# Replacements in a minibinder against a Clostridiales N-acetyltransferase domain protein

Our target is an N-acetyltransferase domain-containing protein from a Clostridiales bacterium.

Target sequence: METGRLHIRRINEEDEKSFINGISDRKLRTCYGFPDEMDLSVSRKIFQRFCSLQRAFSLIRQDTGEMVGFLLDVEPELPTEIAAKLPQKGRTLAYAVYTSFQRQGYMEETLCAYIPSMDAEYIHCGHFPENEASKNLLIKLGFKEFSKHQTGMKQIVDEILLPPDLHK

Starting binder sequence: GRLVPSVIERIMLLVFLDLEAEKKRVLRDGGADEDADEDQVDGLSPADRARFYRIVRNLPQFRAQYGELIDDMEN

Modelled complex:
Amino acid sequence: METGRLHIRRINEEDEKSFINGISDRKLRTCYGFPDEMDLSVSRKIFQRFCSLQRAFSLIRQDTGEMVGFLLDVEPELPTEIAAKLPQKGRTLAYAVYTSFQRQGYMEETLCAYIPSMDAEYIHCGHFPENEASKNLLIKLGFKEFSKHQTGMKQIVDEILLPPDLHK
Amino acid sequence: GRLVPSVIERIMLLVFLDLEAEKKRVLRDGGADEDADEDQVDGLSPADRARFYRIVRNLPQFRAQYGELIDDMEN
Repeated sequence: METGRLHIRRINEEDEKSFINGISDRKLRTCYGFPDEMDLSVSRKIFQRFCSLQRAFSLIRQDTGEMVGFLLDVEPELPTEIAAKLPQKGRTLAYAVYTSFQRQGYMEETLCAYIPSMDAEYIHCGHFPENEASKNLLIKLGFKEFSKHQTGMKQIVDEILLPPDLHK
Repeated sequence: GRLVPSVIERIMLLVFLDLEAEKKRVLRDGGADEDADEDQVDGLSPADRARFYRIVRNLPQFRAQYGELIDDMEN
């Protein structure tokens, strides 16, 4: 999949060095729930788990070949009682842009291109309440706060994109 | 409500379980294990290990698939 600046493709073994370097920033790790401290062996196992997902994507700069972040598209990550209030065909997106590439519109560009390609009746994204960048991005894309739920770290806000906004 | 991990957190719990299974396999195979290696071989901090263990032991989906491994970590 091509956007204006990105090549979006499934993550593969060639991405290991870029991935490990991208999650080396502790502030990024804390923001997304990665371990606070980890060595190379842990980083490699995380990468292997990403590679095993069917819909895990690398975001690649067309002009430089640099990996700027990732996008995961998985089965809904919602409590059963919340999911019961939504259509049956749902997906959850999780994503990050690496620190040096942030605030350049890469995630907006990615989601604007990827969401129309999805075969889903709703899309869920979670963010921590204090993550204003994610909140503002999701509002801009038509997501609405639907609920909050407890994760292992803390409570997150569940943002849902439904028709008609899902269809643009 | 009930605890449901985030996408990234679920992946980290699986990595944690992979590391614990590797420790168990190394110990069972009779390799020359060292006490410091048992505590530090996986490259996670003690705080992160304790956090992931607390989460994983209280999630029904992990108890169903990894219950034996989780019980072994308690002892």

Every structure here is predicted, and every effect comes from comparing modelled interfaces, so nothing is measured.

## p.Glu9Phe + p.Asp48His

We begin with two acidic binder residues. Glu9, in the first helix, hydrogen-bonds to the backbone of target Gly152 and Met153. Asp48, in the second helix, rests on target Pro35 and bonds to the backbone of Asp36 and Glu37, close to Asp36's own negative charge.

With phenylalanine and histidine in their places, predicted binding is weaker, so we keep the starting design. His48 removes the like-charge pairing and hydrogen-bonds to Asp36, while Phe9 only leans against Gly152. Losing the original backbone bonds may outweigh the electrostatic relief, but we cannot separate the two replacements.

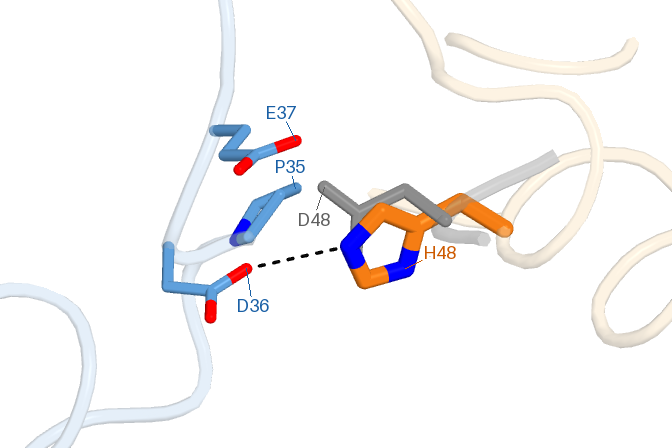
Here is p.Asp48His, with the old side chain in gray, the new one in orange, and target Pro35, Asp36 and Glu37 in blue. The close-ups each come from a single predicted structure, whose polar contacts are dashed; the text goes by what most predictions agree on, which may be fewer bonds.

## p.Met12Asn + p.Leu44Trp

Met12, on the binder's first helix, lies against target Phe34, Pro35 and Ile46. Leu44, in the binder's connecting loop, touches Pro35 and Val42. The first becomes smaller and polar, the second larger and aromatic.

Computed binding stays about level, and the pair is not carried forward. Asn12 keeps Pro35 but trades its other nonpolar contacts for a hydrogen bond to the backbone of target Gly33. Trp44 has the same partners as the leucine. Gains and losses may be cancelling.

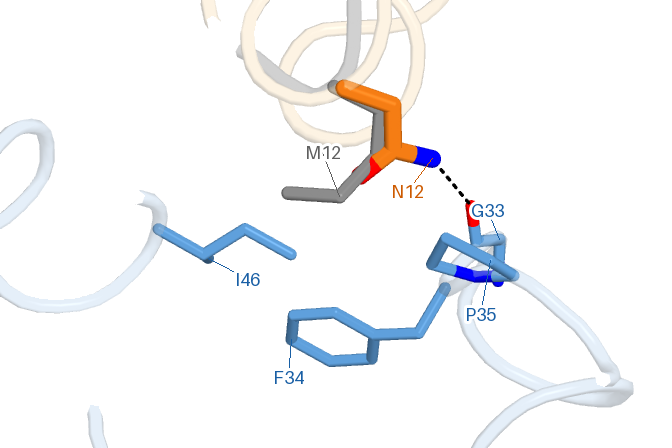
The p.Met12Asn replacement appears beside target Gly33, Phe34, Pro35 and Ile46.

## p.Asn58Ser

Asn58 sits in the binder's second helix and has no lasting contact with the target. When it shortens to serine, predicted binding is stronger, and this becomes the best design so far.

Ser58 does not engage the target either, and a few first-helix contacts actually drop away, including that of Ile8 with target Tyr32. The contacts do not explain this gain.

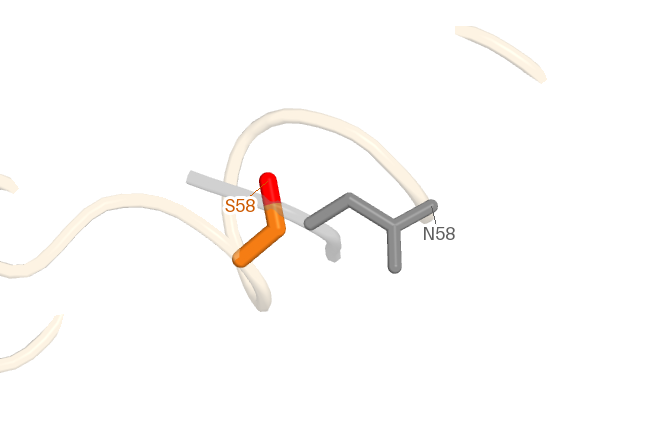
This view shows p.Asn58Ser, with no target residue near enough to draw.

## p.Val7Pro

Now take binder Val7, early in the first helix, where it nestles against target Val74, Glu77 and Ala94. Proline here sends computed binding down, and valine stays.

Pro7 still reaches Val74 and Ala94, exchanging Glu77 for Thr92. Nearby, binder Leu3, Val4 and Glu9 each give up a contact, although others form. Proline lacks an amide hydrogen and constrains the backbone, so it plausibly changes how this whole segment sits.

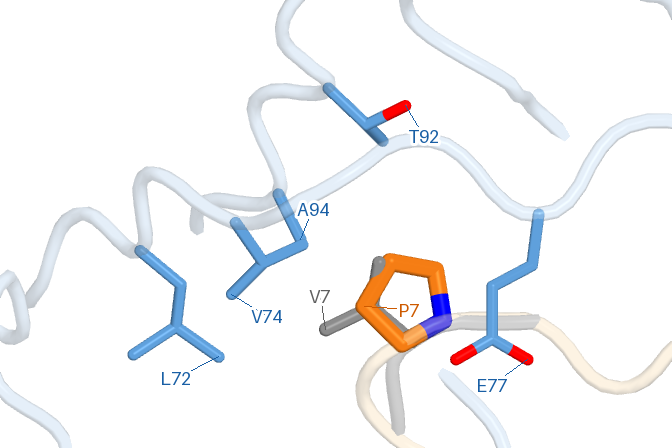
Target Leu72, Val74, Glu77, Thr92 and Ala94 are drawn around p.Val7Pro.

## p.Gln61Leu

Gln61, in the binder's second helix, makes no consistent target contact in the best design so far. With leucine there, predicted binding is much weaker, and the variant is dropped.

The binder can no longer be placed on the target with confidence, so we have no new contacts to interpret. Perhaps a nonpolar side chain here disturbs the arrangement of the helices, but that is conjecture.

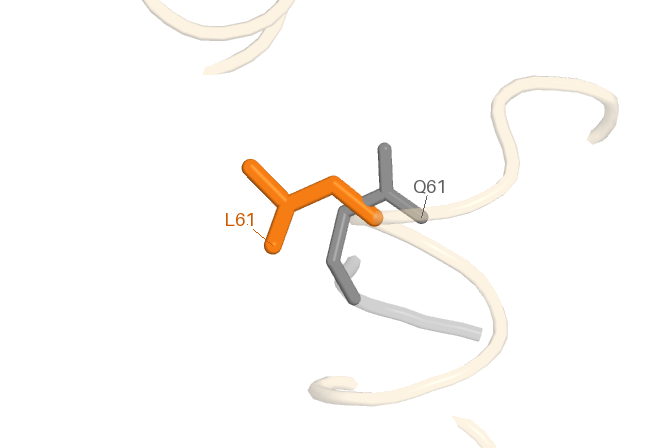
The p.Gln61Leu variant is laid onto the earlier design's pose, with no target residue close enough to show.

## p.Leu3Arg + p.Gln61Leu

This variant pairs that same leucine at position 61 with arginine in place of Leu3, which lies in the binder's opening loop against target Thr151 and Gly152. Computed binding goes down relative to the best design so far, and neither replacement is kept.

Arg3 lies along target Gln150 and hydrogen-bonds to the backbone of Thr151 and Gly152, while Leu61 finds no regular partner. The loss is milder than with p.Gln61Leu alone, suggesting that arginine's bonds help anchor a binder carrying Leu61. What arginine would do alone remains open.

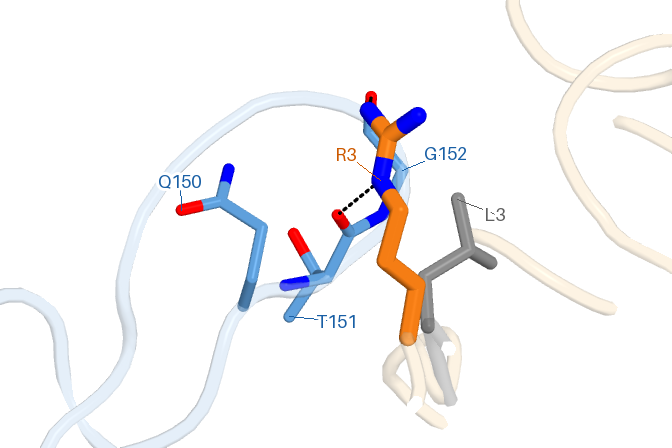
We see p.Leu3Arg next to target Gln150, Thr151 and Gly152.

## p.Arg2Lys

Next door, binder Arg2 has no settled contact with the target, and lysine preserves its positive charge. Predicted binding comes out weaker, so the variant is set aside.

Lys2 only grazes target Pro79 and Glu81. Further along, binder Glu9 leaves the backbone of Gly152 and Met153 and bonds to Thr151 instead. That rearrangement accompanies the loss, but need not be its cause.

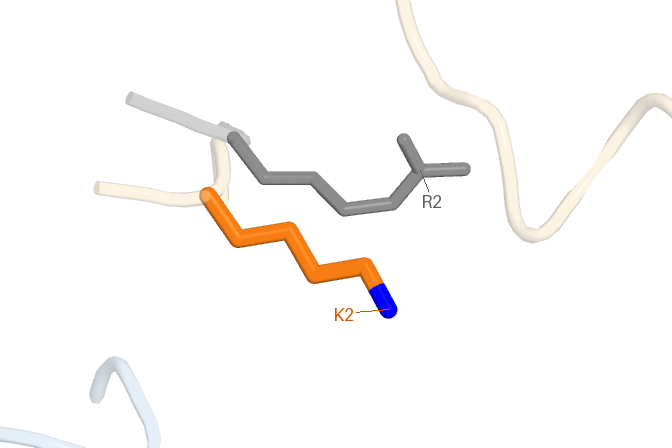
The p.Arg2Lys replacement is shown with no target residue in drawing range.

## p.Ile8Met + p.Val41Phe

Ile8, on the binder's first helix, fits against target Gly33, Phe34 and Phe70. Val41, in the connecting loop, has no stable target partner. Changing them to methionine and phenylalanine takes computed binding down, and we keep neither.

Met8 retains Phe34 and Phe70 and reaches Phe50, but leaves Gly33. Phe41 remains unengaged. This aromatic patch may prefer a compact, branched side chain to a flexible one, though the loop replacement could equally be responsible.

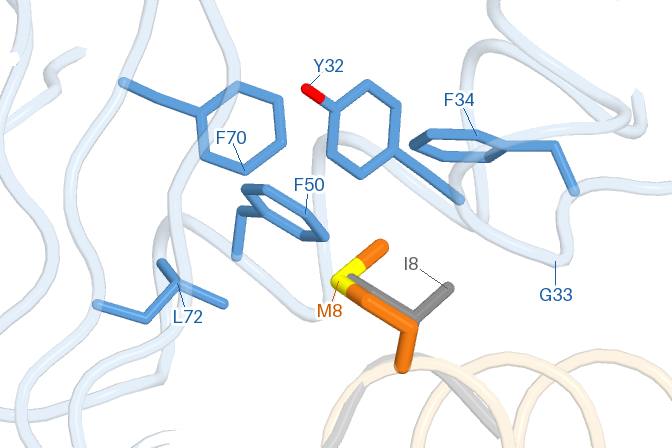
Here p.Ile8Met sits among target Tyr32, Gly33, Phe34, Phe50, Phe70 and Leu72.

## p.Glu9Gln

We return to binder Glu9 and its hydrogen bonds to the backbone of target Gly152 and Met153. Glutamine has nearly the same shape without the charge. The result is weaker predicted binding, so glutamate remains.

Gln9 bonds to Thr151 and touches Met153, but the backbone bonds are gone. A carboxylate is a good partner for backbone amide groups. Both variants that remove this one fare worse, which suggests that this target loop prefers an acid.

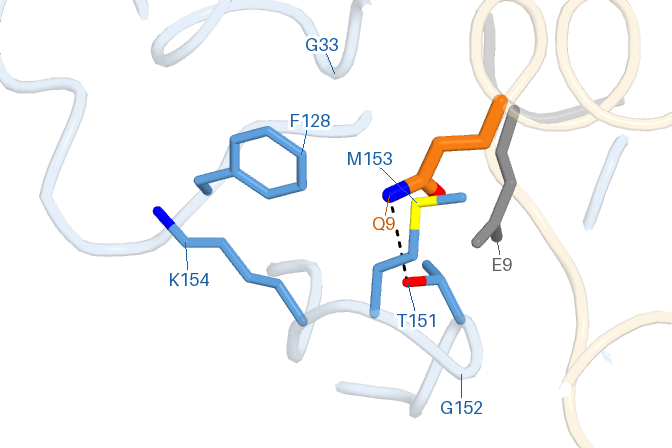
The view of p.Glu9Gln includes target Gly33, Phe128 and Thr151 through Lys154.

## p.Asp42Ala + p.Arg51Ala

Two charged binder residues at the margin now become alanine. Asp42, in the connecting loop, brushes target Asp39, Ser41 and Val42, and Arg51, in the second helix, skims Gly152 and Met153. Computed binding falls, and the pair is discarded.

Ala42 keeps just a faint contact with Val42, while Ala51 settles against Met153. Elsewhere, binder Leu3 loses Thr151 and Gly152. The charges may help position the binder, but we cannot say which matters more.

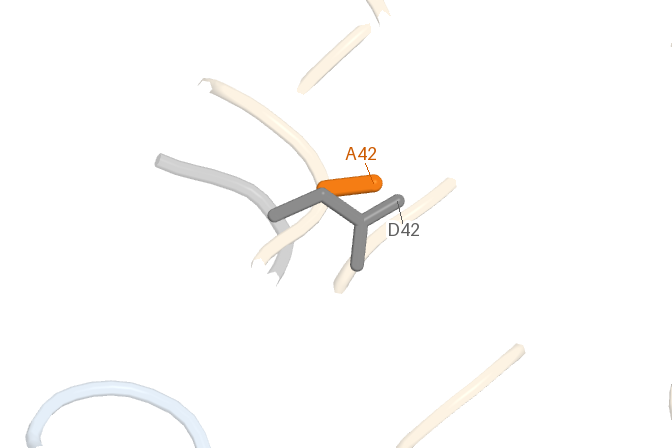
This is p.Asp42Ala, with no target residue close enough to include.

## p.Leu14Val

Leu14, midway along the binder's first helix, lies against target Arg49. Valine is also nonpolar and only one carbon smaller. Computed binding goes down sharply, and leucine stays.

Val14 still touches Arg49, but binder Leu3 and Glu9 both lose hold of target Gly152. Valine branches close to the backbone and suits helices less well than leucine, so it may alter the helix's stability or seating. The local contact alone does not explain so large a loss.

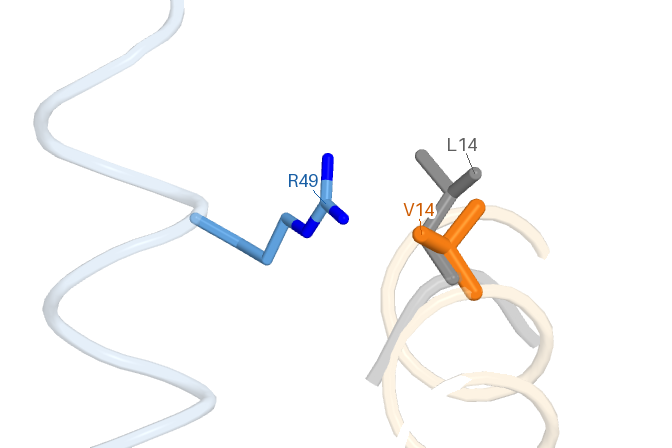
Target Arg49 is shown beside p.Leu14Val.

## p.Arg2Lys + p.Ala32Leu

Here lysine at position 2 comes with leucine in place of Ala32, in the binder's connecting loop. Neither original residue has a persistent target contact. Predicted binding is stronger, and both replacements join Ser58 in the best design so far.

Neither new side chain holds on to the target, but the binder shifts its pose. Binder Ile8 gains target Tyr32 and Phe50, and Glu9 bonds to Thr151. Meanwhile Leu3 lets go, and Val4 loses its backbone bond to target Gln150.

Because p.Arg2Lys alone is unfavorable, the comparison points to Leu32, at least alongside Lys2. It may reshape the loop so that Ile8 fits better among the aromatic rings.

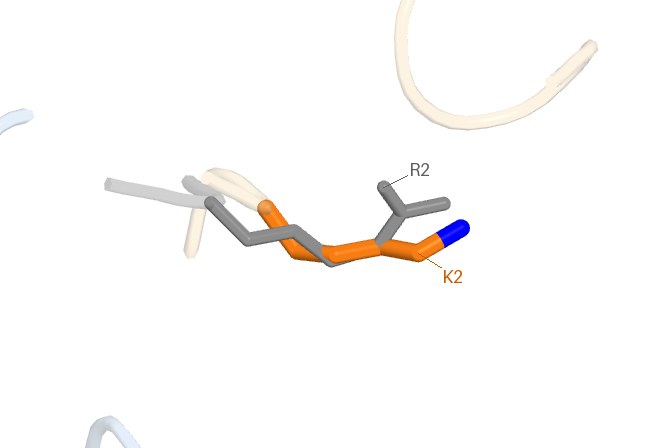
The p.Arg2Lys half of this pair is shown, with no target residue near enough to draw.

## p.Pro5Met

Pro5, just before the binder's first helix, makes glancing contact with target Glu77, Thr151 and Ile156. With methionine, computed binding goes down, so proline is retained.

Met5 adds His149 to those partners, but all its contacts remain faint. Binder Val4 loses Glu77 and Leu78, and Val7 also loses Glu77. Proline's rigidity probably helps hold these neighbors in place.

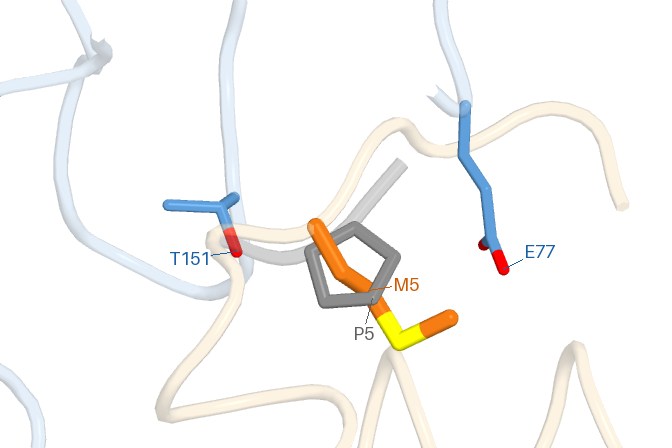
We see p.Pro5Met with target Glu77 and Thr151.

## p.Glu20Gln

Glu20 lies on the binder's first helix without a regular target partner. Neutralizing it to glutamine leaves predicted binding essentially unchanged, and the replacement is not adopted.

Gln20 is likewise unengaged, and binder Arg54 picks up a contact with target Asp39. Compare the same replacement at position 9: the charge seems to matter there, where it meets the target, and little here.

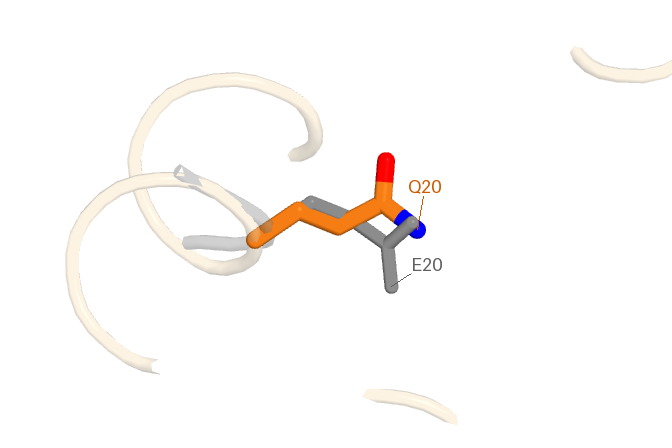
The p.Glu20Gln replacement appears without target residues, as none is close enough.

## p.Val15Pro + p.Glu22Asp

On the binder's first helix, Val15 fits against target Lys45, Ile46 and Arg49, and Glu22 forms a salt bridge with Lys45. With proline and aspartate, predicted binding is far weaker, and neither is kept.

Asp22 preserves the salt bridge, but Pro15 only skims Lys45 and Ile46, and binder Ile8 loses Phe50. A mid-helix proline breaks backbone hydrogen bonding, which is a plausible cause, although no variant separates it from the shortened acid.

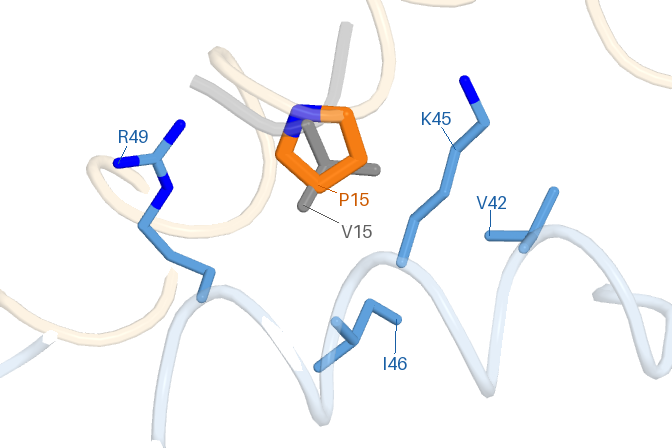
Target Val42, Lys45, Ile46 and Arg49 are drawn with p.Val15Pro.

## What this target wants from a binder

The best design overall carries p.Arg2Lys + p.Ala32Leu + p.Asn58Ser. Its predicted binding is much stronger than that of the starting design, and its interface is modelled with confidence.

Final binder sequence: GKLVPSVIERIMLLVFLDLEAEKKRVLRDGGLDEDADEDQVDGLSPADRARFYRIVRSLPQFRAQYGELIDDMEN

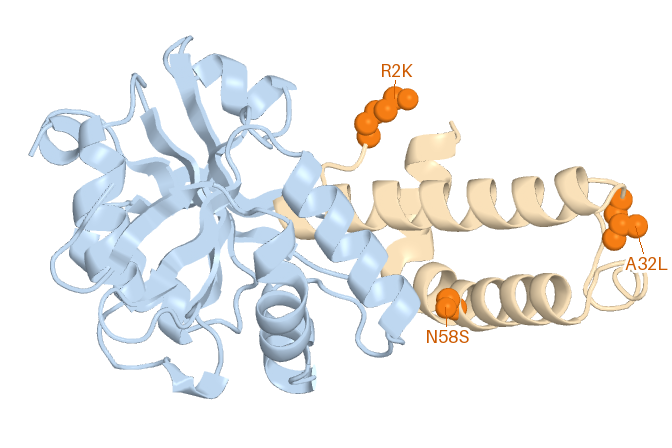
The whole final complex shows the target in pale blue and the binder in pale orange, with side chains that differ from the start as orange spheres.

The predictions favor an intact first helix with a nonpolar face. Binder Val7 meets target Val74, Thr92 and Ala94, and Ile8 sits among Tyr32, Phe34, Phe50 and Phe70. Binder Ile11, Met12, Leu14, Val15 and Leu19 cover the target helix from Val42 to Phe50. Just ahead, Val4 holds target Glu77 through Pro79 and His149, apparently supported by Pro5.

Around that face, they favor complementary polar groups: binder Arg10 for target Glu77, Asp18 for Arg49, Glu22 for Lys45, and an acid at position 9 for the Thr151 loop.

In the final pose, the binder's later residues contribute too. Aromatic Phe62 and Tyr66 lie on target Pro35, Gln61 meets Glu37, and Leu69 meets Thr151. Binder Gln65, Tyr66 and Glu68 hydrogen-bond to the target's backbone.

The predictions disfavor proline within the first helix, valine at 14, a neutral residue at 9, methionine at 5 and leucine at 61. They also reward attention to positions outside the interface, since none of the retained replacements makes a lasting contact with the target.